Side-chain substitutions at the interface between a nanobody and a YbjN domain-containing protein

The target was a YbjN domain-containing protein, represented by a sequence that may cover only one domain: MSRSTSSEAIERGWDEPWYRIRSEGFEASFLPSDGEDLDEVCNVDVFVTMEDGSRWTATVFTVTEVERLMKLWAGTDEALGGRYFWVSDGLIVRDPGIDNMTAVITGLIENGEFSEVFQRVTNH

The site lay mainly across its β-strands and extended onto neighbouring loops and a helical edge. The binder was a nanobody (VHH) of 116 residues, with the starting sequence: QLQLVESGGGLVQAGGSMRLSCAASGSIITYMMGWHRQAPGKQRELVAAIFRWGTYYDDSVKGRFTISRDNTKNTVYLQMNSLKVEDTAVYYCARWDGASPDKLYWGQGTQVTVSS

Here is the predicted structure of the unmutated complex.
């Protein structure tokens, strides 16, 4: 019997404009769209603050949202009319929702992959 | 260092429209940007914010104001439609330094005055 990686939030809530989830070892701050059901979030900017104080950012998309954006761009100049999708700190997940995204972040940290996916925010 | 310069403010009649611009001296691509406003005798309040994809709007401006950005010009915009006298304030462009609400860099502000 296998156990899946789970997000174990210690504390969560709105700190406008952020929806914050504090987990062991990090805090994730999401910027969801107005009125969006947190369980259905499919395109969201995320900041992650690690225990050492470092700050990281990514944009998280579902597969379905990526396809929707590429089709939407077909009538525009964006990404050669949606022929490709690329962001340097983009993370694609299969399923929507803040809880799923937090579980993915936890897994990336545990597997040592977090810094390859998230971009470090530097002060200048 | 980082400079944020607001423009586009002025006098407008109620029901009118106005577009504010905020030109940044450096790249804004990896930063959350926003607009705050401060009416006489009130505390400065967040009006709208934008990162790459997500946006936030205060309830008092939803449906009337639109924040946008042009990363090639390092500029953030606030399109204000259906303006009300209550929107009268000094509007400030801001850049967050990460996910902290208390680590912001501010412009000098632009006055918006809505007359009836």
């Amino acid at each position: 019997m296998s156990r899946s990686t789970s997000s174990e939030a210690i504390e969560r809530g709105w700190d406008e404009p952020w929806y914050r989830i504090r987990s062991e070892g990090f805090e994730a701050s999401f910027l969801p769209s107005d009125g969006e059901d947190l369980d259905e979030v499919c395109n969201v900017d995320v900041f992650v603050t690690m225990e050492d104080g470092s700050r990281w950012t990514a944009t998280v998309f579902t597969v379905t949202e990526v396809e929707r954006l590429m089709k939407l761009w077909a009538g525009t100049d964006e990404a050669l009319g949606g022929r490709y999708f690329w962001v340097s700190d983009g993370l694609i997940v299969r399923d929507p929702g803040i809880d799923n995204m937090t579980a993915v972040i936890t897994g990336l940290i545990e597997n040592g992959e977090f810094s390859e996916v998230f971009q470090r925010v530097t002060n200048h | 260092q980082l400079q944020l310069v607001e423009s586009g403010g002025g006098l407008v009649q109620a029901g009118g429209s106005m577009r504010l611009s905020c030109a940044a001296s450096g790249s804004i691509i990896t930063y959350m940007m926003g607009w705050h406003r401060q009416a006489p005798g009130k505390q400065r309040e967040l009006v709208a914010a934008i990162f790459r994809w997500g946006t936030y709007y205060d309830d008092s401006v939803k449906g009337r104001f639109t924040i946008s950005r042009d990363n090639t010009k390092n500029t953030v915009y606030l399109q204000m439609n259906s303006l009300k006298v209550e929107d009268t304030a000094v509007y400030y462009c801001a850049r967050w330094d990460g996910a902290s609400p208390d680590k912001l860099y501010w412009g000098q502000g632009t006055q918006v005055t809505v007359s009836s």

All structures and binding outcomes described here were predicted by computation rather than measured. Residues were numbered sequentially along each chain, not by an antibody scheme. Every substitution was made in the binder, whose complementarity-determining loops are termed CDR1 to CDR3, and each mutant was built from and compared with the best design so far.

The first mutant carried Gly54→Asn in CDR2, and predicted affinity increased. The starting design could not be placed reliably on the target, whereas Asn54 now rested against target Leu31, Val44 and Asp45 and hydrogen-bonded to Ser33 and the backbone of Asn43 and Asp45. Its own main chain also bonded to Asp45. A short amide can both donate and accept hydrogen bonds, which probably helped fasten the loop to this strand. The substitution was retained.

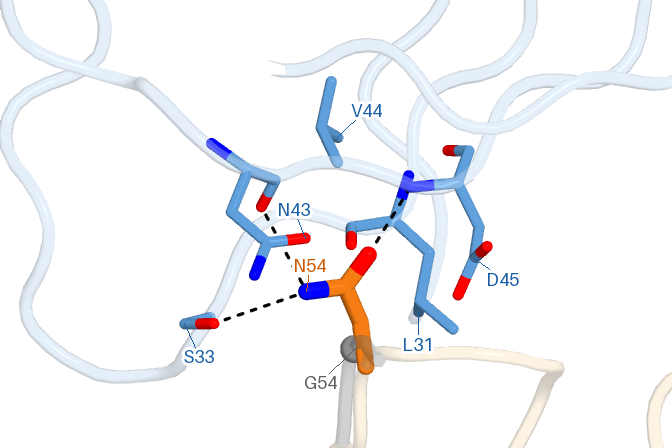
Gly54→Asn, with the old residue in gray, the new side chain in orange and target Leu31, Ser33, Asn43, Val44 and Asp45 in blue. Each close-up shows one of several predicted models, with close polar atoms joined by dashes; the description keeps to bonds found in a majority of the models.

When Met32→Ile in CDR1 was combined with Ala99→Tyr in CDR3, the modelled interface deteriorated sharply. Met32 had lain against target Pro17, Trp18 and Leu31, while Ala99 had only grazed target Thr49 and Arg55. The mutant had no dependable binding orientation. Either the branched isoleucine or the much larger tyrosine might have crowded the interface.

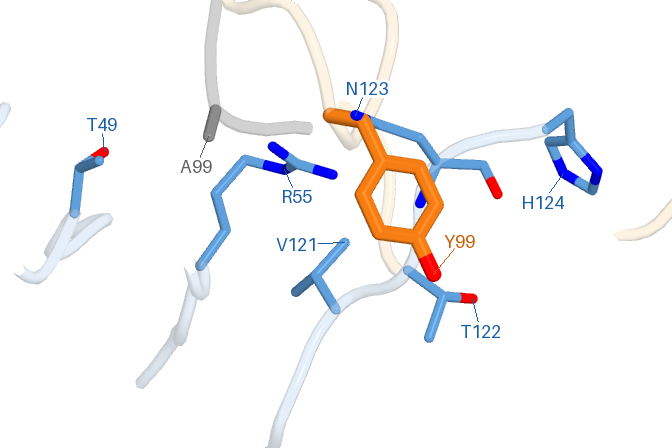
Ala99→Tyr superimposed on the earlier pose, near target Thr49, Arg55 and Val121.

Pairing Arg52→Tyr in CDR2 with Ala99→Asn greatly decreased predicted affinity. Arg52 had formed a salt bridge with target Asp89, which a neutral tyrosine could not reproduce. Loss of the charge was a plausible cause, but the mutant's placement was uncertain and a contribution from Asn99 could not be excluded.

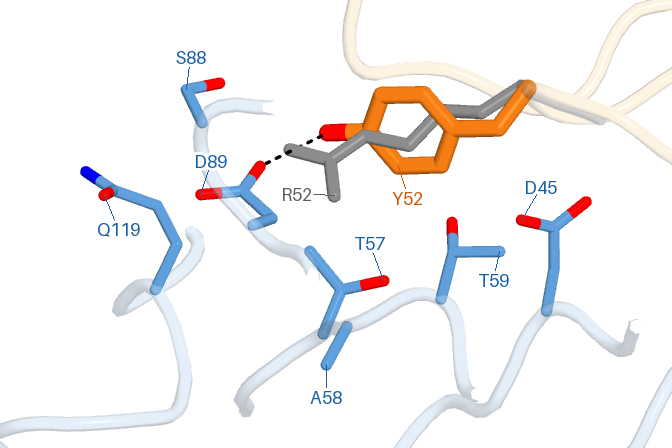
Arg52→Tyr beside target Asp45, Thr57, Thr59 and Asp89.

Trp53→Gln in CDR2, together with Asp97→Ser in CDR3, caused a severe deterioration of the modelled interface. Trp53 had packed into a largely hydrophobic patch formed by target Thr59, Phe61, Trp73 and Val87, whereas Asp97 had merely brushed target Asn123. No reliable complex was obtained. Replacing the broad indole with a polar amide seemed the likelier cause, although the substitutions were not tested apart.

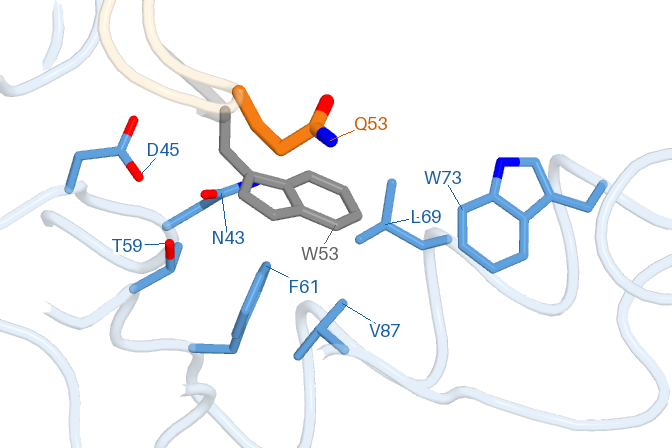
Trp53→Gln overlaid on the earlier pose, with target Thr59, Phe61, Trp73 and Val87.

With Thr30→Tyr in CDR1, predicted affinity was essentially unchanged. The threonine had made no persistent contact, and the longer tyrosine reached target Gln119, but binder Trp96 lost its packing against target Pro17. The gain and the loss may have cancelled, and the substitution was not kept.

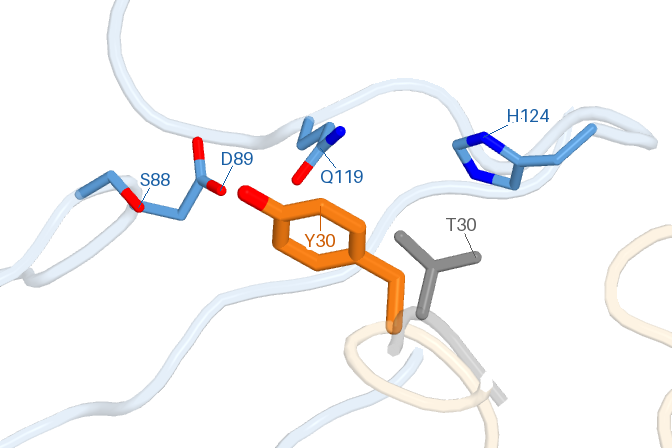
Thr30→Tyr near target Ser88, Asp89, Gln119 and His124.

The CDR2 substitutions Phe51→His and Trp53→Ile together produced a large decrease in predicted affinity. Phe51 had rested on target Asp45 and Phe47, and Trp53 had covered the patch around target Phe61 and Trp73; the mutant could not be positioned with any certainty. Histidine is more polar than phenylalanine and isoleucine much smaller than tryptophan, so either could have weakened the loop's nonpolar packing.

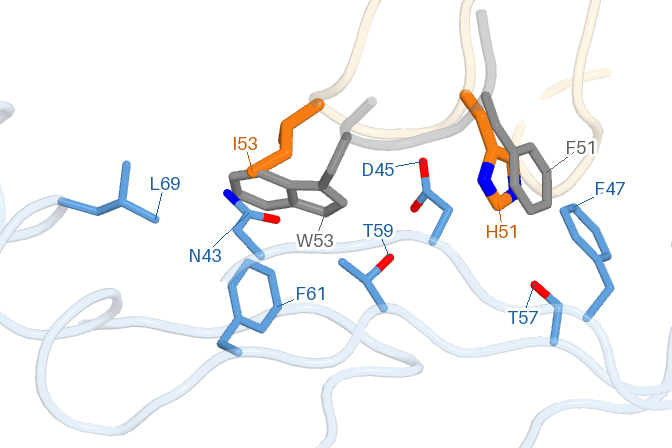
Trp53→Ile and Phe51→His, with target Asp45, Phe47, Thr59, Phe61 and Leu69.

The next mutant carried Met32→Ala, and the modelled interface improved substantially. Methionine had contacted target Pro17, Trp18 and Leu31; alanine kept Trp18 and also met Phe47, while the adjacent binder Tyr31 gained packing against target Val121. A small side chain probably let CDR1 settle closer to the aromatic surface, a reading compatible with the earlier Met32→Ile mutant. Ala32 was carried forward with Asn54.

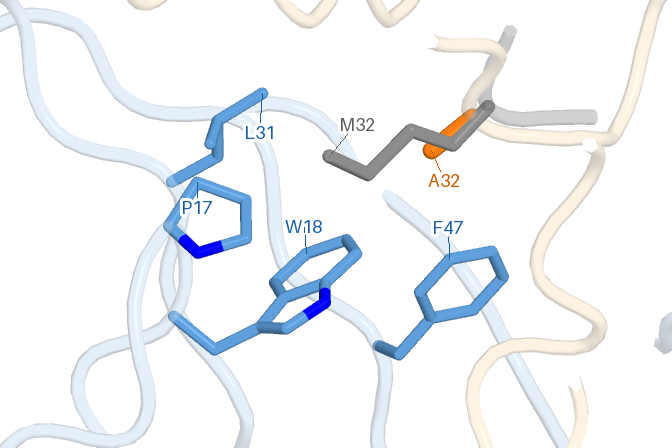
Met32→Ala among target Pro17, Trp18, Leu31 and Phe47.

Introducing Thr30→Arg with Trp96→Phe in CDR3 increased predicted affinity. Thr30 by now touched target Gln119; arginine preserved that contact, reached target Thr57 and formed a salt bridge with Asp89. Phe96 lay against target Pro17 and Trp18, as the tryptophan had. Elsewhere, binder Asp102 gained a hydrogen bond to Trp18, and target Glu16 exchanged a hydrogen bond from binder Tyr56 for packing with binder Leu46. A long cationic side chain appeared to suit the surroundings of Asp89, though its effect could not be separated from that of the smaller ring. Both substitutions were kept.

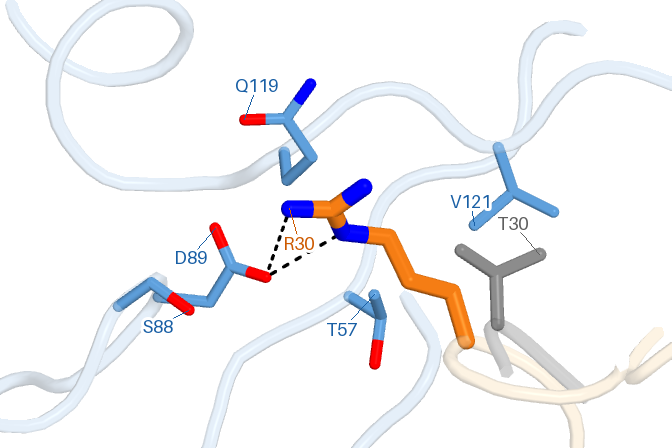
Thr30→Arg with target Thr57, Asp89, Gln119 and Val121.

Tyr105→Arg, at the end of CDR3, made the modelled interface deteriorate markedly. The tyrosine had only skimmed target Asn123, and the arginine found no lasting partner, so the local contacts did not explain the size of the effect. The damage may have been indirect, since binder Arg30 lost its salt bridge to target Asp89, Trp53 its contact with target Leu69, and Asp97 its main-chain bond to target Arg55.

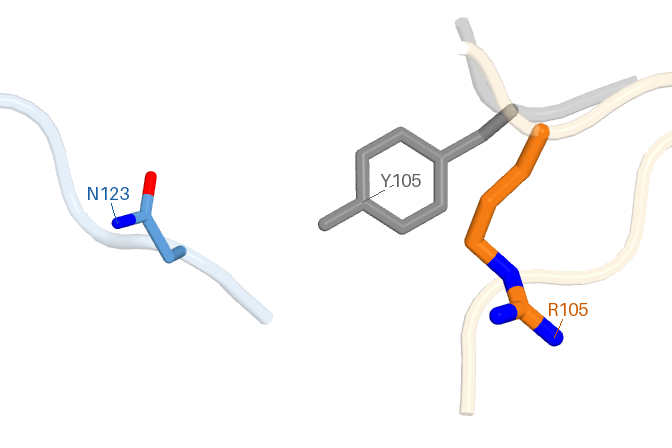
Tyr105→Arg near target Asn123.

In the mutant bearing Arg52→His and, in CDR3, Gly98→Asp, predicted affinity decreased steeply. His52 kept the main-chain bond to target Asp45 but lacked the arginine's hydrogen bond to Thr59 and salt bridge to Asp89. Asp98 touched target Val121, replacing the glycine's main-chain bond to target Arg20, which also lost its contacts with binder Ser100 and Asp102. Polar networks in both loops thus appeared to be disturbed, and either substitution could have been responsible for the outcome.

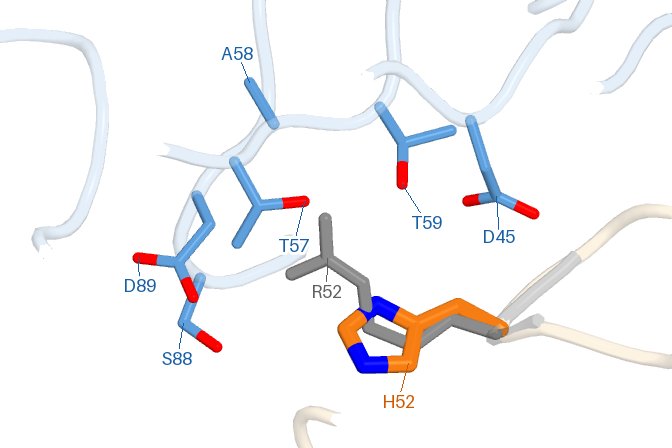
Arg52→His beside target Asp45, Thr57, Thr59 and Asp89.

After Asn54→Arg and Tyr57→Asn were introduced into CDR2, the modelled interface deteriorated severely. Asn54 had been closely bonded to target Ser33, Asn43 and Asp45, and the main chain of binder Tyr57 to target Asp34. No trustworthy arrangement of the complex emerged. Arginine may have been too long for the asparagine's niche, although removal of the tyrosine ring could also have mattered.

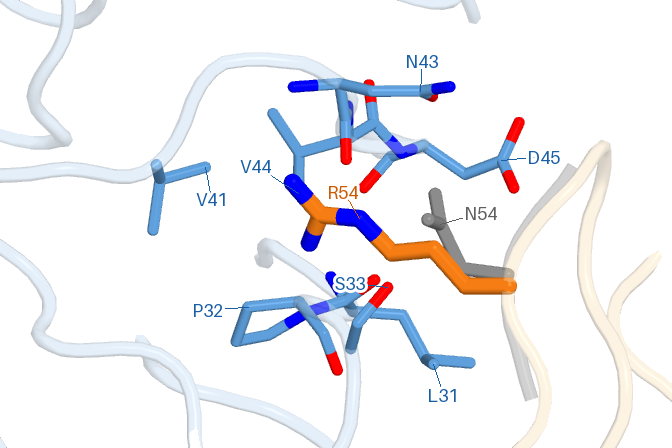
Asn54→Arg placed on the earlier pose, with target Leu31, Ser33, Asn43, Val44 and Asp45.

The single CDR1 substitution Tyr31→Leu decreased predicted affinity. Tyrosine had leaned on target Val121 and hydrogen-bonded to the backbone of Thr122, whereas leucine scarcely reached Val121. New contacts elsewhere, including a salt bridge from binder Lys62 to target Asp34, did not compensate. Engaging this target loop probably depended on the reach of the ring and its hydroxyl group.

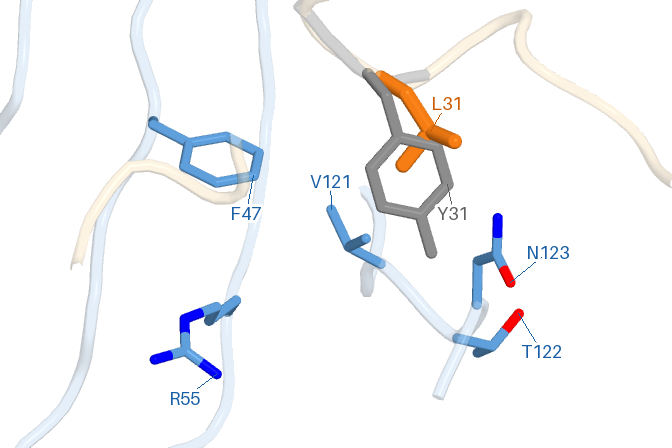
Tyr31→Leu near target Phe47, Val121 and Thr122.

Combining Phe51→Leu with Arg52→Tyr led the modelled interface to deteriorate. Leu51 retained target Asp45 and Phe47 but not the phenylalanine's contacts with Trp18 and Leu31. Tyr52 lay against target Asp45 and Thr57, without the arginine's bonds to Thr59 and Asp89. Reduced nonpolar coverage and the missing charge were both credible explanations.

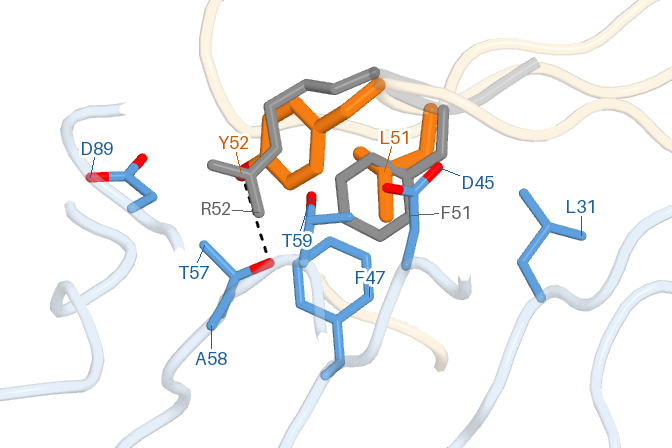
Arg52→Tyr and Phe51→Leu, with target Leu31, Asp45, Phe47, Thr57 and Asp89.

For Arg30→Gly with Phe96→Tyr, the result was a decrease in predicted affinity. Glycine gave up the packing against target Thr57 and Gln119 and the salt bridge to Asp89, leaving a marginal contact with Phe47. Tyr96 still met target Pro17 and Trp18, although nearby binder Gly98 and Ser100 lost their hold on target Arg20. Removal of the arginine seemed the more direct cause, but the added hydroxyl might also have shifted CDR3.

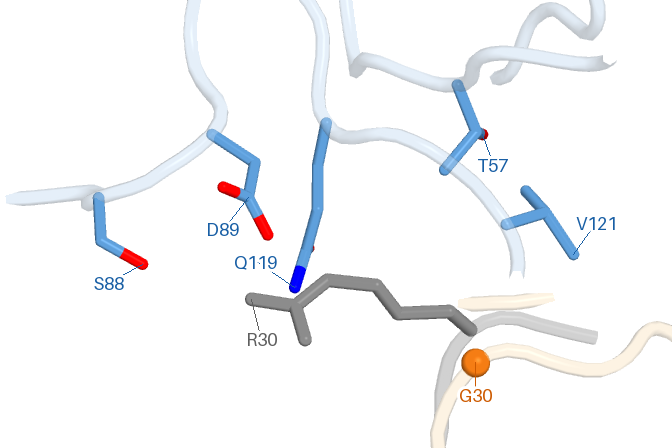
Arg30→Gly with target Thr57, Asp89, Gln119 and Val121.

When Ala99→Asp was tested alone, the modelled interface deteriorated greatly. The alanine's main chain had hydrogen-bonded to target Arg20, while aspartate made only glancing contacts with target Trp18, Arg20 and Arg55 and formed a salt bridge with neither arginine. Binder Ser100 also parted from Arg20, and binder Phe51 from Trp18. Together with the earlier tyrosine and asparagine mutants, this suggested that position 99 had room only for a small residue, even when a larger one offered complementary charge.

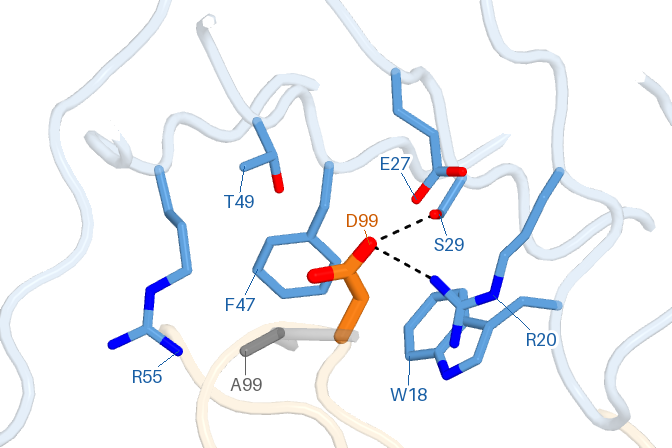
Ala99→Asp, with the previous binder overlaid on the new pose beside target Trp18, Arg20, Thr49 and Arg55.

Asn54→Arg was next paired with Tyr56→Lys in CDR2, and predicted affinity decreased sharply. Tyr56 had covered target Glu16 and Pro17, and Asn54 had bonded to the strand bearing target Asn43 and Asp45. The mutant's orientation was too uncertain for contacts to be assigned. That both Arg54 mutants behaved this way pointed to a poor fit for arginine, though neither isolated it.

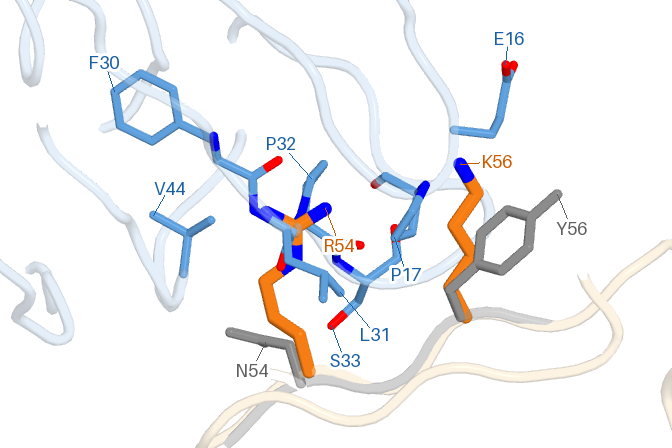
Asn54→Arg and Tyr56→Lys superimposed on the earlier pose, with target Glu16, Pro17, Leu31, Ser33 and Val44.

With Arg52→Phe as the only substitution, the modelled interface deteriorated. Like tyrosine, phenylalanine kept the main-chain bond to target Asp45 and rested on Asp45 and Thr57, but could not bond to Thr59 or Asp89. Binder Trp53 also lost target Leu69, and binder Asn54 its hydrogen bond to target Ser33. This mutant isolated position 52 and implied that aromatic packing was an inadequate replacement for the charge and hydrogen bonds of arginine.

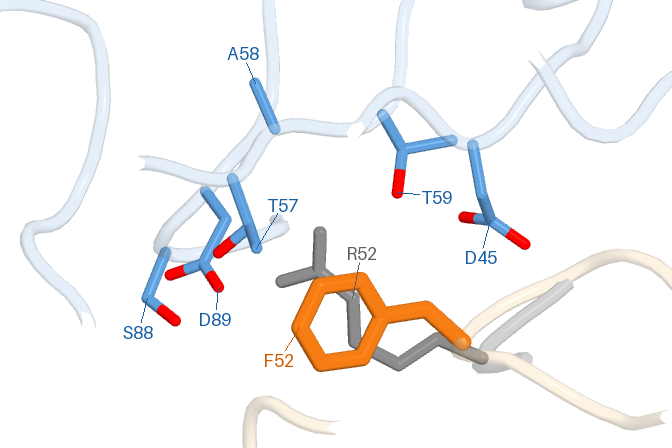
Arg52→Phe beside target Asp45, Thr57, Thr59 and Asp89.

A mutant containing Arg52→Gly and Trp53→Phe showed decreased predicted affinity. Gly52 preserved only the main-chain bond to target Asp45. Phe53 touched target Asn43 instead of the patch of Thr59, Phe61, Leu69, Trp73 and Val87 that tryptophan had occupied, and binder Tyr31 lost target Val121 and Thr122. Some new contacts formed elsewhere, suggesting that the binder had shifted once the two large side chains were gone.

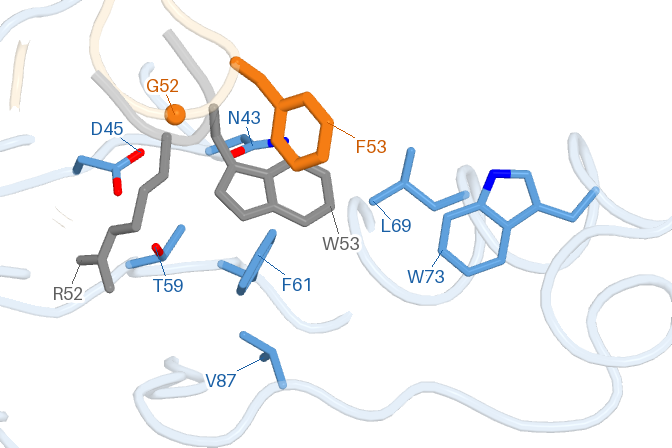
Trp53→Phe and Arg52→Gly, with target Asn43, Asp45, Phe61, Trp73 and Val87.

The CDR3 substitutions Arg95→Leu and Ala99→Ser together improved the modelled interface. Arg95 had only brushed target Asn123, and leucine made no sustained contact. Ser99 lightly touched target Arg20 and Arg55, without the alanine's main-chain bond. These local contacts did not account for the gain, which may have come from a wider adjustment. Binder Gly98 moved its main-chain bond from target Arg20 to Thr49, binder Arg52 gained packing against target Thr57, and binder Arg30 traded its salt bridge with Asp89 for a hydrogen bond to the backbone of target Arg120. Both substitutions were retained.

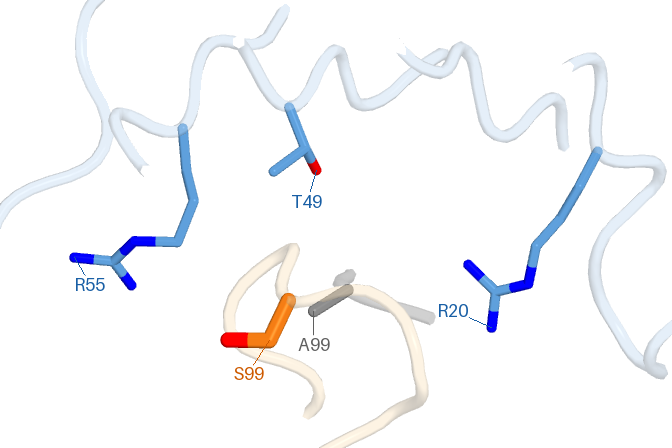
Ala99→Ser near target Arg20, Thr49 and Arg55.

This mutant was the best design overall, differing from the start by Thr30→Arg, Met32→Ala, Gly54→Asn, Arg95→Leu, Trp96→Phe and Ala99→Ser. Its interface was modelled with confidence, and its predicted affinity was far higher than that of the starting design. Its sequence was: QLQLVESGGGLVQAGGSMRLSCAASGSIIRYAMGWHRQAPGKQRELVAAIFRWNTYYDDSVKGRFTISRDNTKNTVYLQMNSLKVEDTAVYYCALFDGSSPDKLYWGQGTQVTVSS

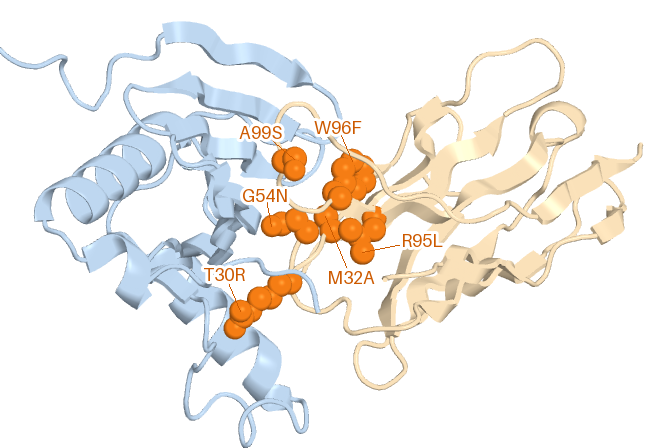
The final complex, with the target in pale blue, the binder in pale orange and the side chains that differ from the start as orange spheres.

Taken together, the predictions favoured a binder anchored through CDR2, with its main chain bonded to target Asp45. The preferred side chains were a phenyl ring at position 51 against target Trp18 and Phe47, arginine at 52 bridging target Asp45 and Asp89, tryptophan at 53 on the hydrophobic patch around target Phe61 and Trp73, and a short amide at 54 bonding to the target backbone. In CDR1 they favoured alanine at 32, tyrosine at 31 reaching target Val121 and Thr122, and, less certainly, arginine at 30. Binder Tyr56 and Phe96 supplied aromatic packing around target Pro17, while binder Asp97, Asp102 and Lys62 paired with target Arg55, Arg20 and Asp34, respectively. Position 99 appeared best kept as small as alanine or serine.

Single substitutions argued against methionine at binder position 32, leucine at 31, phenylalanine at 52, aspartate at 99 and arginine at 105, although that last position hardly met the target. On the weaker evidence of paired substitutions, the predictions also disfavoured smaller or more polar residues at 51 and 53, arginine at 54, and replacement of the glycine at 98 with aspartate.